Student: The target is the CheY-like response regulator receiver domain protein from Novosphingobium.

Target sequence: MTATIKEPPLVLVVEDGLLVAMAIEDALLERGFGVQVATTLARAEEIITQNLPQAALLDLQLPDGHSVELARRLHEAGCRVAISSALDSGEVFESCHFAARFGKPASPDLLADWVASVTDAGMPNPACPSPGTG

Starting nanobody: QVQLVESGGGLVQAGGSLRLSCAASGSIFDRGVMGWYRQAPGKQRELVAAIDDEGSTYYADSVKGRFTISRDNAKNTVYLQMNSLKPGDTAVYYCNLYSSEDDIVGDYWGQGTQVTVSS

Predicted starting complex, target first:
Amino acid sequence: MTATIKEPPLVLVVEDGLLVAMAIEDALLERGFGVQVATTLARAEEIITQNLPQAALLDLQLPDGHSVELARRLHEAGCRVAISSALDSGEVFESCHFAARFGKPASPDLLADWVASVTDAGMPNPACPSPGTG
Amino acid sequence: QVQLVESGGGLVQAGGSLRLSCAASGSIFDRGVMGWYRQAPGKQRELVAAIDDEGSTYYADSVKGRFTISRDNAKNTVYLQMNSLKPGDTAVYYCNLYSSEDDIVGDYWGQGTQVTVSS
């Protein structure tokens, strides 16, 4: 008997502040997502090698570097990406035009609502493509 | 190995106060958040309040202004002061340690303490 139960959409949270990660994870779990948390870029890389998430919430600054390159790779793999940063980090952010941007501090509920909006919008019927763009 | 022991639950009239305590024993991780979840019968467990090792706090909107979390680092103990209690605060309250070891995030839970708020 192969697995027939659809797993919840996976969201990756990359955040070195455990209080913030805990609150974000709780908000995502309340909305029915699966969640994996990494506190460093290195751990996040291990996670995505095994499980490609549908969405990722990334802190821009992490103990082992900036998340810009990770964000680009996730985007190229089809993942919806948001980056949280200090409000004055515009120059670093320009290389991530594809990503949603949230200033710190960002509400965990706001981030979880964003995830819900971008993962729901990606569910077209494959047999009947829409003629419009959305 | 971490062990969490809750105390301070009980029965209280609406408008009253209780203080919960949670003592952590065992290894202390470099980065950790201690906090409280609650679960009423038939409902999902929800995060109520949390405090990190630097003293930063989080509160669910339903308890802001009424509950206060604090931490005594010397005793590895977290407290939840619950004021202006309402019947809707009735739940089992669980102490939680949310922490990482070698970047692997883990959760540790106490057995819970019952809080009952009567009208």
């Amino acid at each position: 008997m192969t697995a027939t139960i659809k797993e919840p959409p996976l969201v990756l949270v990359v955040e070195d502040g455990l209080l913030v990660a805990m609150a974000i994870e709780d908000a995502l779990l309340e909305r029915g997502f699966g969640v994996q948390v990494a506190t460093t870029l290195a751990r996040a890389e291990e996670i995505i090698t095994q499980n490609l998430p549908q969405a990722a919430l990334l802190d821009l600054q992490l103990p082992d570097g900036h998340s810009v390159e990770l964000a680009r790779r996730l985007h190229e793999a089809g993942c919806r990406v948001a980056i949280s940063s200090a409000l004055d980090s515009g120059e670093v952010f320009e290389s991530c035009h594809f990503a949603a941007r949230f200033g710190k501090p960002a509400s965990p509920d706001l981030l979880a609502d964003w995830v819900a909006s971008v993962t729901d919008a990606g569910m077209p019927n494959p047999a009947c493509p829409s003629p419009g763009t959305g | 190995q971490v062990q969490l022991v809750e105390s301070g639950g009980g029965l209280v009239q609406a408008g009253g106060s209780l203080r919960l305590s949670c003592a952590a024993s065992g290894s202390i991780f470099d980065r950790g958040v201690m906090g409280w979840y609650r679960q009423a019968p038939g409902k999902q467990r929800e995060l109520v309040a949390a405090i990190d090792d630097e003293g930063s706090t989080y509160y669910a909107d339903s308890v802001k202004g009424r509950f206060t979390i604090s931490r005594d680092n010397a005793k590895n103990t977290v407290y939840l002061q619950m004021n202006s209690l309402k019947p809707g605060d009735t739940a089992v309250y669980y102490c939680n340690l949310y922490s990482s070891e070698d970047d692997i995030v883990g959760d540790y839970w106490g057995q819970g303490t019952q809080v009952t708020v009567s009208s």

Tutor: All structures and binding changes here are computed predictions, not experimental observations.

Student: Numbering sequentially along each chain, the first trial is R31S+S56F+T57A+S99N in the binder. What happens?

Tutor: Binder Arg31 hydrogen-bonds to the backbone of target Asp16, Ser56 and Thr57 graze target Leu19, and Ser99 grazes target Leu18. The set is predicted to impair binding severely. No reliable pose emerges; losing the arginine's bond may contribute, but no mutation is isolated.

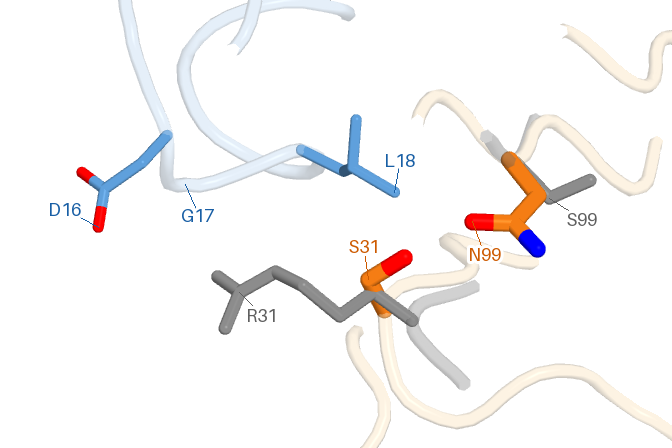
R31S+S99N overlaid on the earlier pose near target Asp16 and Leu18, with old side chains gray, new ones orange and target residues blue. The close-ups each come from a single predicted structure, whose polar contacts are dashed; a bond that most other predictions lack is treated as absent in the text.

Student: What about D52N+S56D+Y58H+Y98F?

Tutor: Binder Asp52 and Ser56 brush target Leu19, while Tyr58 rests on target Leu19 and Ala23. Binder Tyr98 covers target Leu18, Ala21 and Met22 and hydrogen-bonds to Glu25. This combination is predicted to be very harmful, leaving no dependable pose. Phenylalanine lacks tyrosine's hydrogen-bonding hydroxyl, one possible cause among several.

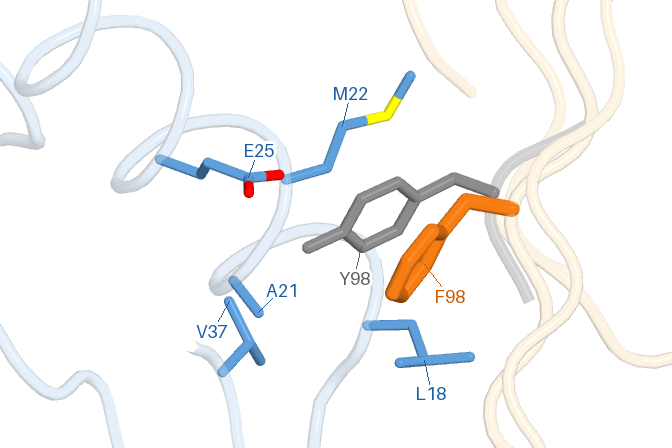
Y98F overlaid on the earlier pose near target Leu18, Ala21, Met22 and Glu25.

Student: And N96D alone?

Tutor: Binder Asn96 only skims target Met22. The mutation is predicted to impair binding greatly. There is no trustworthy pose to inspect, but a charge beside that nonpolar side chain could be costly to shield from water.

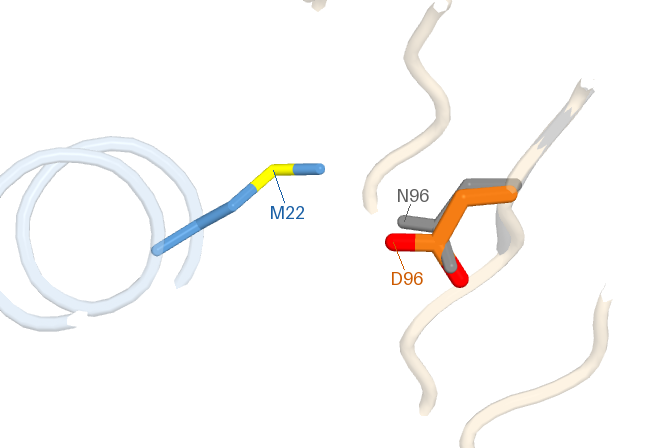
N96D overlaid on the earlier pose beside target Met22.

Student: Y98E replaces the tyrosine spanning target Leu18, Ala21, Met22 and Glu25. How does it fare?

Tutor: It is predicted to be very harmful, and the binder cannot be placed confidently. Glutamate probably covers the nonpolar helix face poorly and may repel target Glu25.

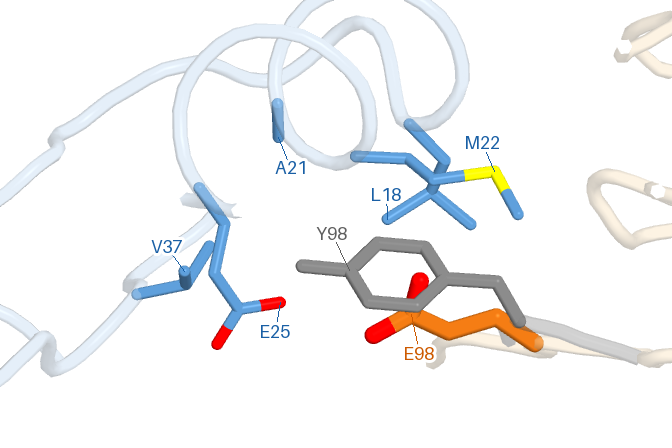
Y98E overlaid on the earlier pose near target Leu18, Ala21, Met22 and Glu25.

Student: What does V33L do?

Tutor: Binder Val33, in CDR1, sits against target Leu18, Leu19 and Met22. On this design, leucine is predicted to impair binding sharply. No reliable pose results; perhaps the longer side chain fits badly with the loops as they stand.

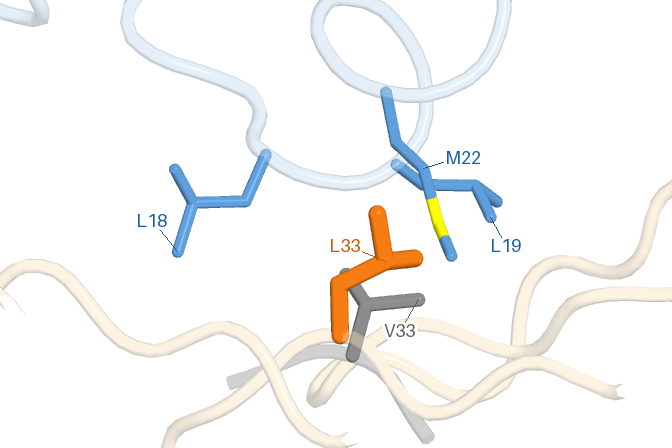
V33L overlaid on the earlier pose against target Leu18, Leu19 and Met22.

Student: And V33T+D52T+Y58T+V105Y?

Tutor: Binder Val33, Asp52 and Tyr58 all meet the helix around target Leu19, while Val105 lies against target Val37 in a strand. Together the mutations are predicted to be highly harmful, with no convincing pose. Added polarity at 33, a lost ring at 58 or bulk at 105 could each matter.

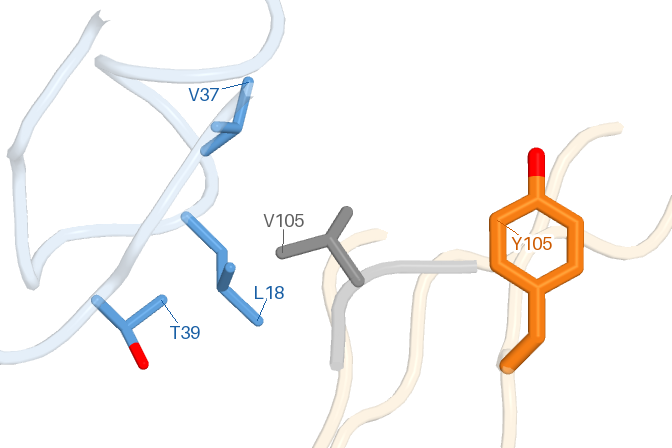
V105Y overlaid on the earlier pose near target Leu18, Val37 and Thr39.

Student: What comes of G32N+E54G?

Tutor: Binder Gly32 grazes target Leu18, and Glu54 has no lasting contact. The pair is predicted to improve binding and replaces the starting design as the running best. Neither position gains contacts, but binder Ser100 and the Asp103 backbone form new hydrogen bonds with target Thr39, and binder Asp61 no longer sits near the like-charged target Asp109. The effect seems indirect, and neither mutation can take sole credit.

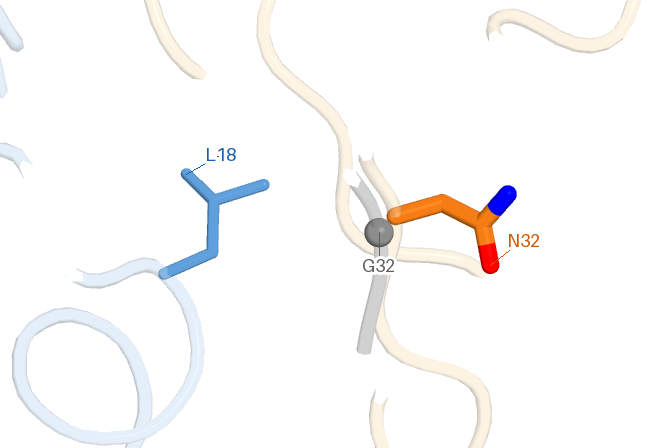
G32N beside target Leu18.

Student: On that design, how does A50E+S56I+Y98V+S100V do?

Tutor: Binder Ala50 contacts target Met22, Ser56 brushes target Leu19, Tyr98 covers the helix, and Ser100 bonds to target Thr39. Replacing them is predicted to impair binding heavily. The pose is uncertain, but valines can supply neither the ring nor the hydroxyls, and glutamate may suit the methionine poorly.

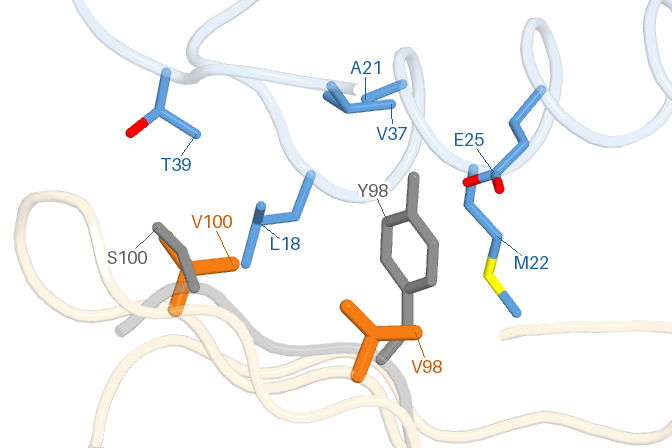
Y98V+S100V overlaid on the earlier pose near target Leu18, Met22, Glu25 and Thr39.

Student: T57S alters a binder threonine that lightly touches target Leu19. What follows?

Tutor: It is predicted to be harmful. Serine keeps that light touch, but the backbone-to-backbone bond between binder Asp103 and target Thr39 disappears. The local contacts do not explain why.

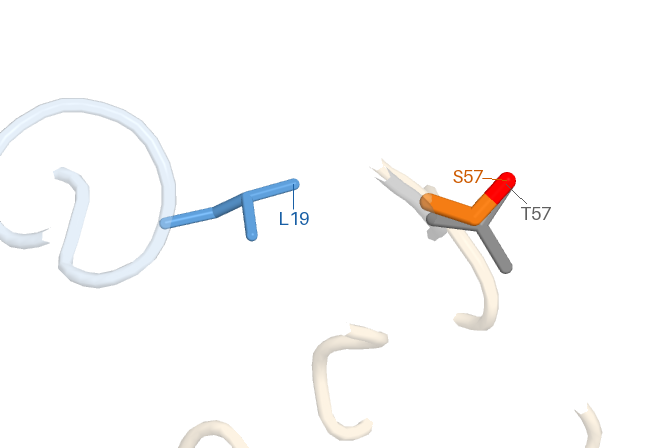
T57S beside target Leu19.

Student: What about D107R?

Tutor: Binder Asp107, in CDR3, has no stable partner on the target. Arginine is predicted to improve binding greatly and joins the running best. It forms a salt bridge with target Asp26, which binder Tyr37 now touches and hydrogen-bonds to as well. Binder Asp52 settles against target Leu19, while binder Leu47 leaves target Met22 and Asp26. Swapping negative for positive near this acidic patch likely drives the gain.

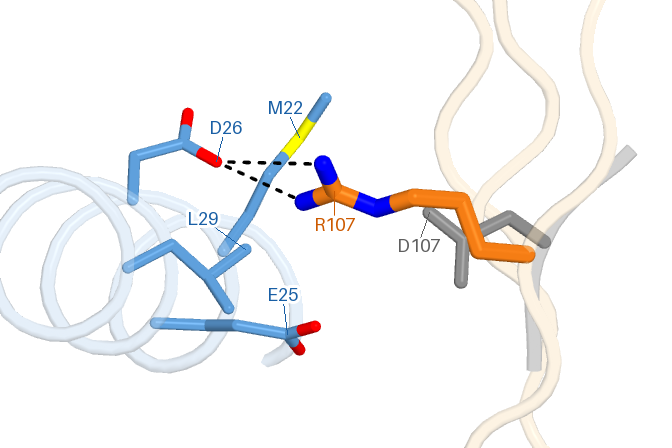
D107R near target Met22, Glu25 and Asp26.

Student: And F29S+Y58R?

Tutor: Binder Phe29 makes no consistent contact, and Tyr58 by now only grazes target Leu19. The pair is predicted to be harmless but no better, so it is not kept. Binder Arg58 leans on target Ala23, suggesting some tolerance at this position.

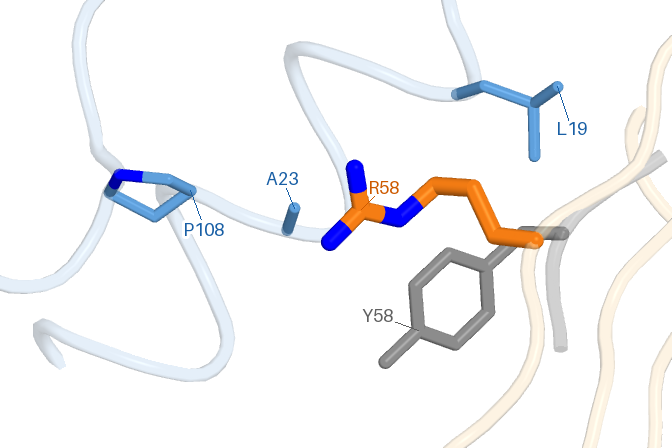
Y58R near target Leu19, Ala23 and Pro108.

Student: How does R31N+V33L+S56N+G106Q turn out?

Tutor: Binder Arg31 bonds to the target's Asp16 backbone and lies against its Leu18. Binder Val33 meets target Leu18, Leu19 and Met22, Ser56 skims target Leu19, and Gly106 has no regular contact. The set is predicted to be helpful and becomes the running best.

Leu33 keeps valine's partners, Asn31 merely brushes target Leu18, and Asn56 and Gln106 make no lasting contact. Binder Leu47 and Arg107 gain packing against target Met22, and Tyr58 against target Leu19, while binder Asp52 and Ser100 lose packing. Since V33L alone is predicted to be very harmful in the starting design, its fit apparently depends on the accompanying or earlier mutations.

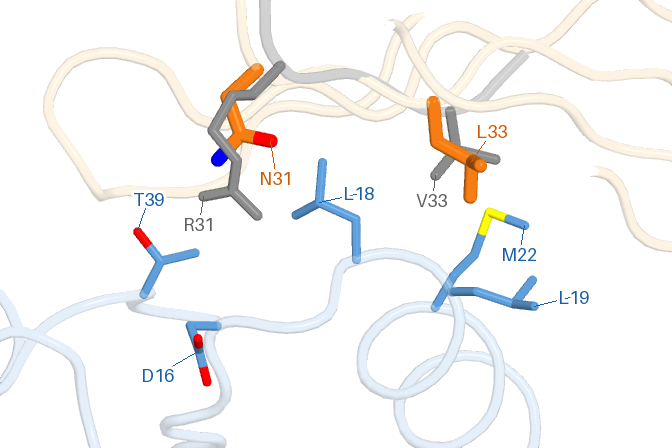
V33L+R31N near target Asp16, Leu18, Leu19 and Met22.

Student: What does Y58R+D103G do?

Tutor: Binder Tyr58 rests on target Leu19. Binder Asp103 bonds through its backbone to target Thr39 and touches target Thr40 and Arg43. Binding is predicted to stay about the same, so the running best stands. Arg58 only skims target Leu19 and Ala23, Gly103 loses the packing but keeps the backbone bonds, and some packing shifts elsewhere. The main chain probably matters most at 103.

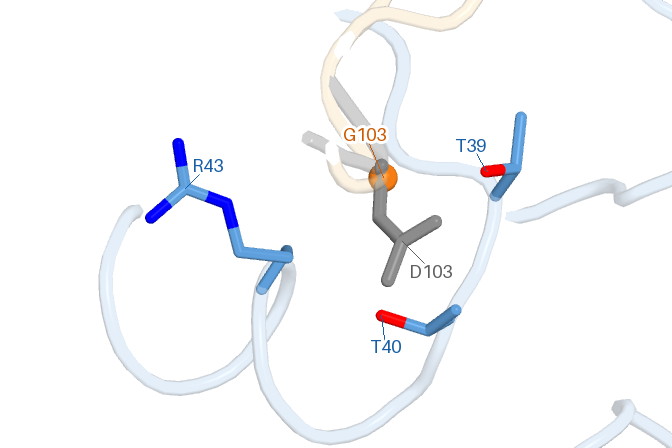
D103G near target Thr39, Thr40 and Arg43.

Student: And D102G+D103E+I104L+R107L?

Tutor: Binder Asp102 has a backbone hydrogen bond with target Arg43, Asp103 pairs with target Thr39, and Ile104 lies on target Arg43 and Ile47. Binder Arg107 engages target Met22 and Asp26. These mutations are predicted to impair binding severely, and no credible pose remains. Leucine cannot make the salt bridge at 107, a plausible cause, though the other changes may also disturb the loop.

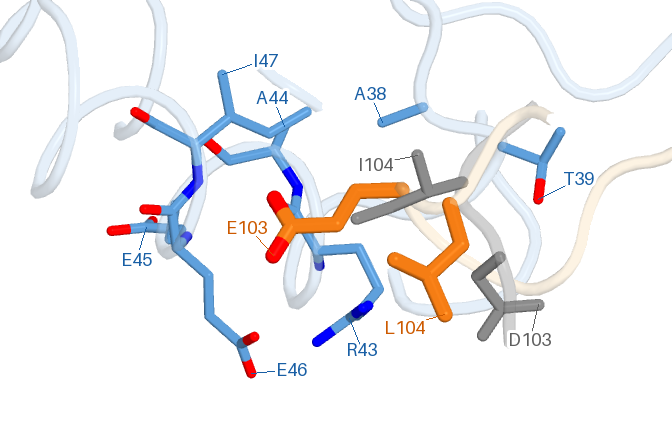
D103E+I104L overlaid on the earlier pose near target Thr39, Arg43 and Ile47.

Student: N31A+N32I replaces two binder asparagines that graze target Leu18. What is the result?

Tutor: The pair is predicted to be very harmful. Ile32 presses against target Leu18, Ala31 loses contact, and binder Arg107 gains a salt bridge with target Glu25. However, binder Tyr98 loses its packing and hydrogen bond with target Ala21, and Ser100 its bond to target Thr39. Those losses may outweigh the gains.

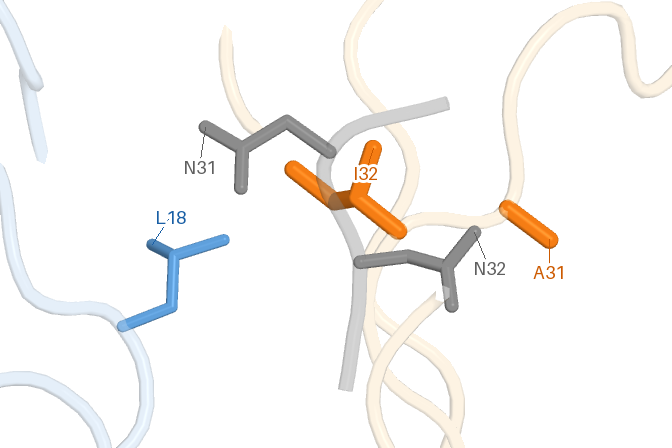
N31A+N32I beside target Leu18.

Student: Which design is best overall?

Tutor: The one carrying G32N+E54G, D107R and R31N+V33L+S56N+G106Q. It is predicted to bind far better than the start, with a confidently modelled interface.

Final sequence: QVQLVESGGGLVQAGGSLRLSCAASGSIFDNNLMGWYRQAPGKQRELVAAIDDGGNTYYADSVKGRFTISRDNAKNTVYLQMNSLKPGDTAVYYCNLYSSEDDIVQRYWGQGTQVTVSS

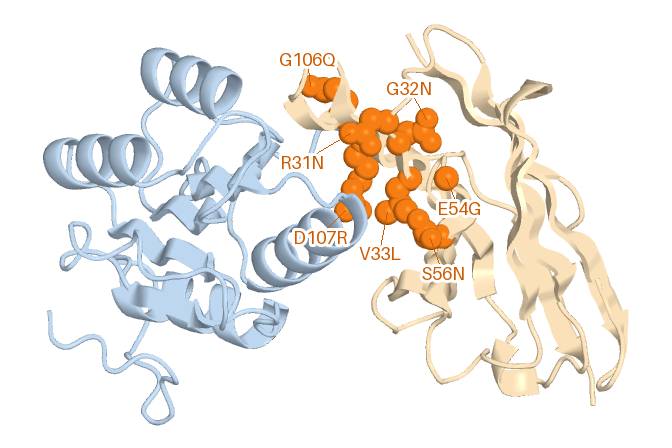
The final complex, with the target pale blue, the binder pale orange and side chains that differ from the start as orange spheres.

Student: So what does this target want from a binder?

Tutor: The predictions favor nonpolar cover over target Leu18, Leu19, Ala21 and Met22, supplied by binder Leu33, Tyr37, Leu47, Tyr58 and Tyr98. The neighboring acids want polar partners: binder Tyr98 for target Glu25, and Tyr37 plus a positive Arg107 for target Asp26. That arginine is the clearest single gain.

They also favor CDR3 backbone pairing, binder 103 with target Thr39 and Val105 with target Val37, supported by a hydroxyl at binder 100 and nonpolar Ile104 against target Arg43 and Ile47. Binder positions 58 and 103 tolerate some side-chain change. Avoid acids at binder 96, 98 and 107, keep Thr57, and treat extra bulk at 33 as dependent on its surroundings. Be wary of new contacts that come at the expense of those made by binder Tyr98 and Ser100.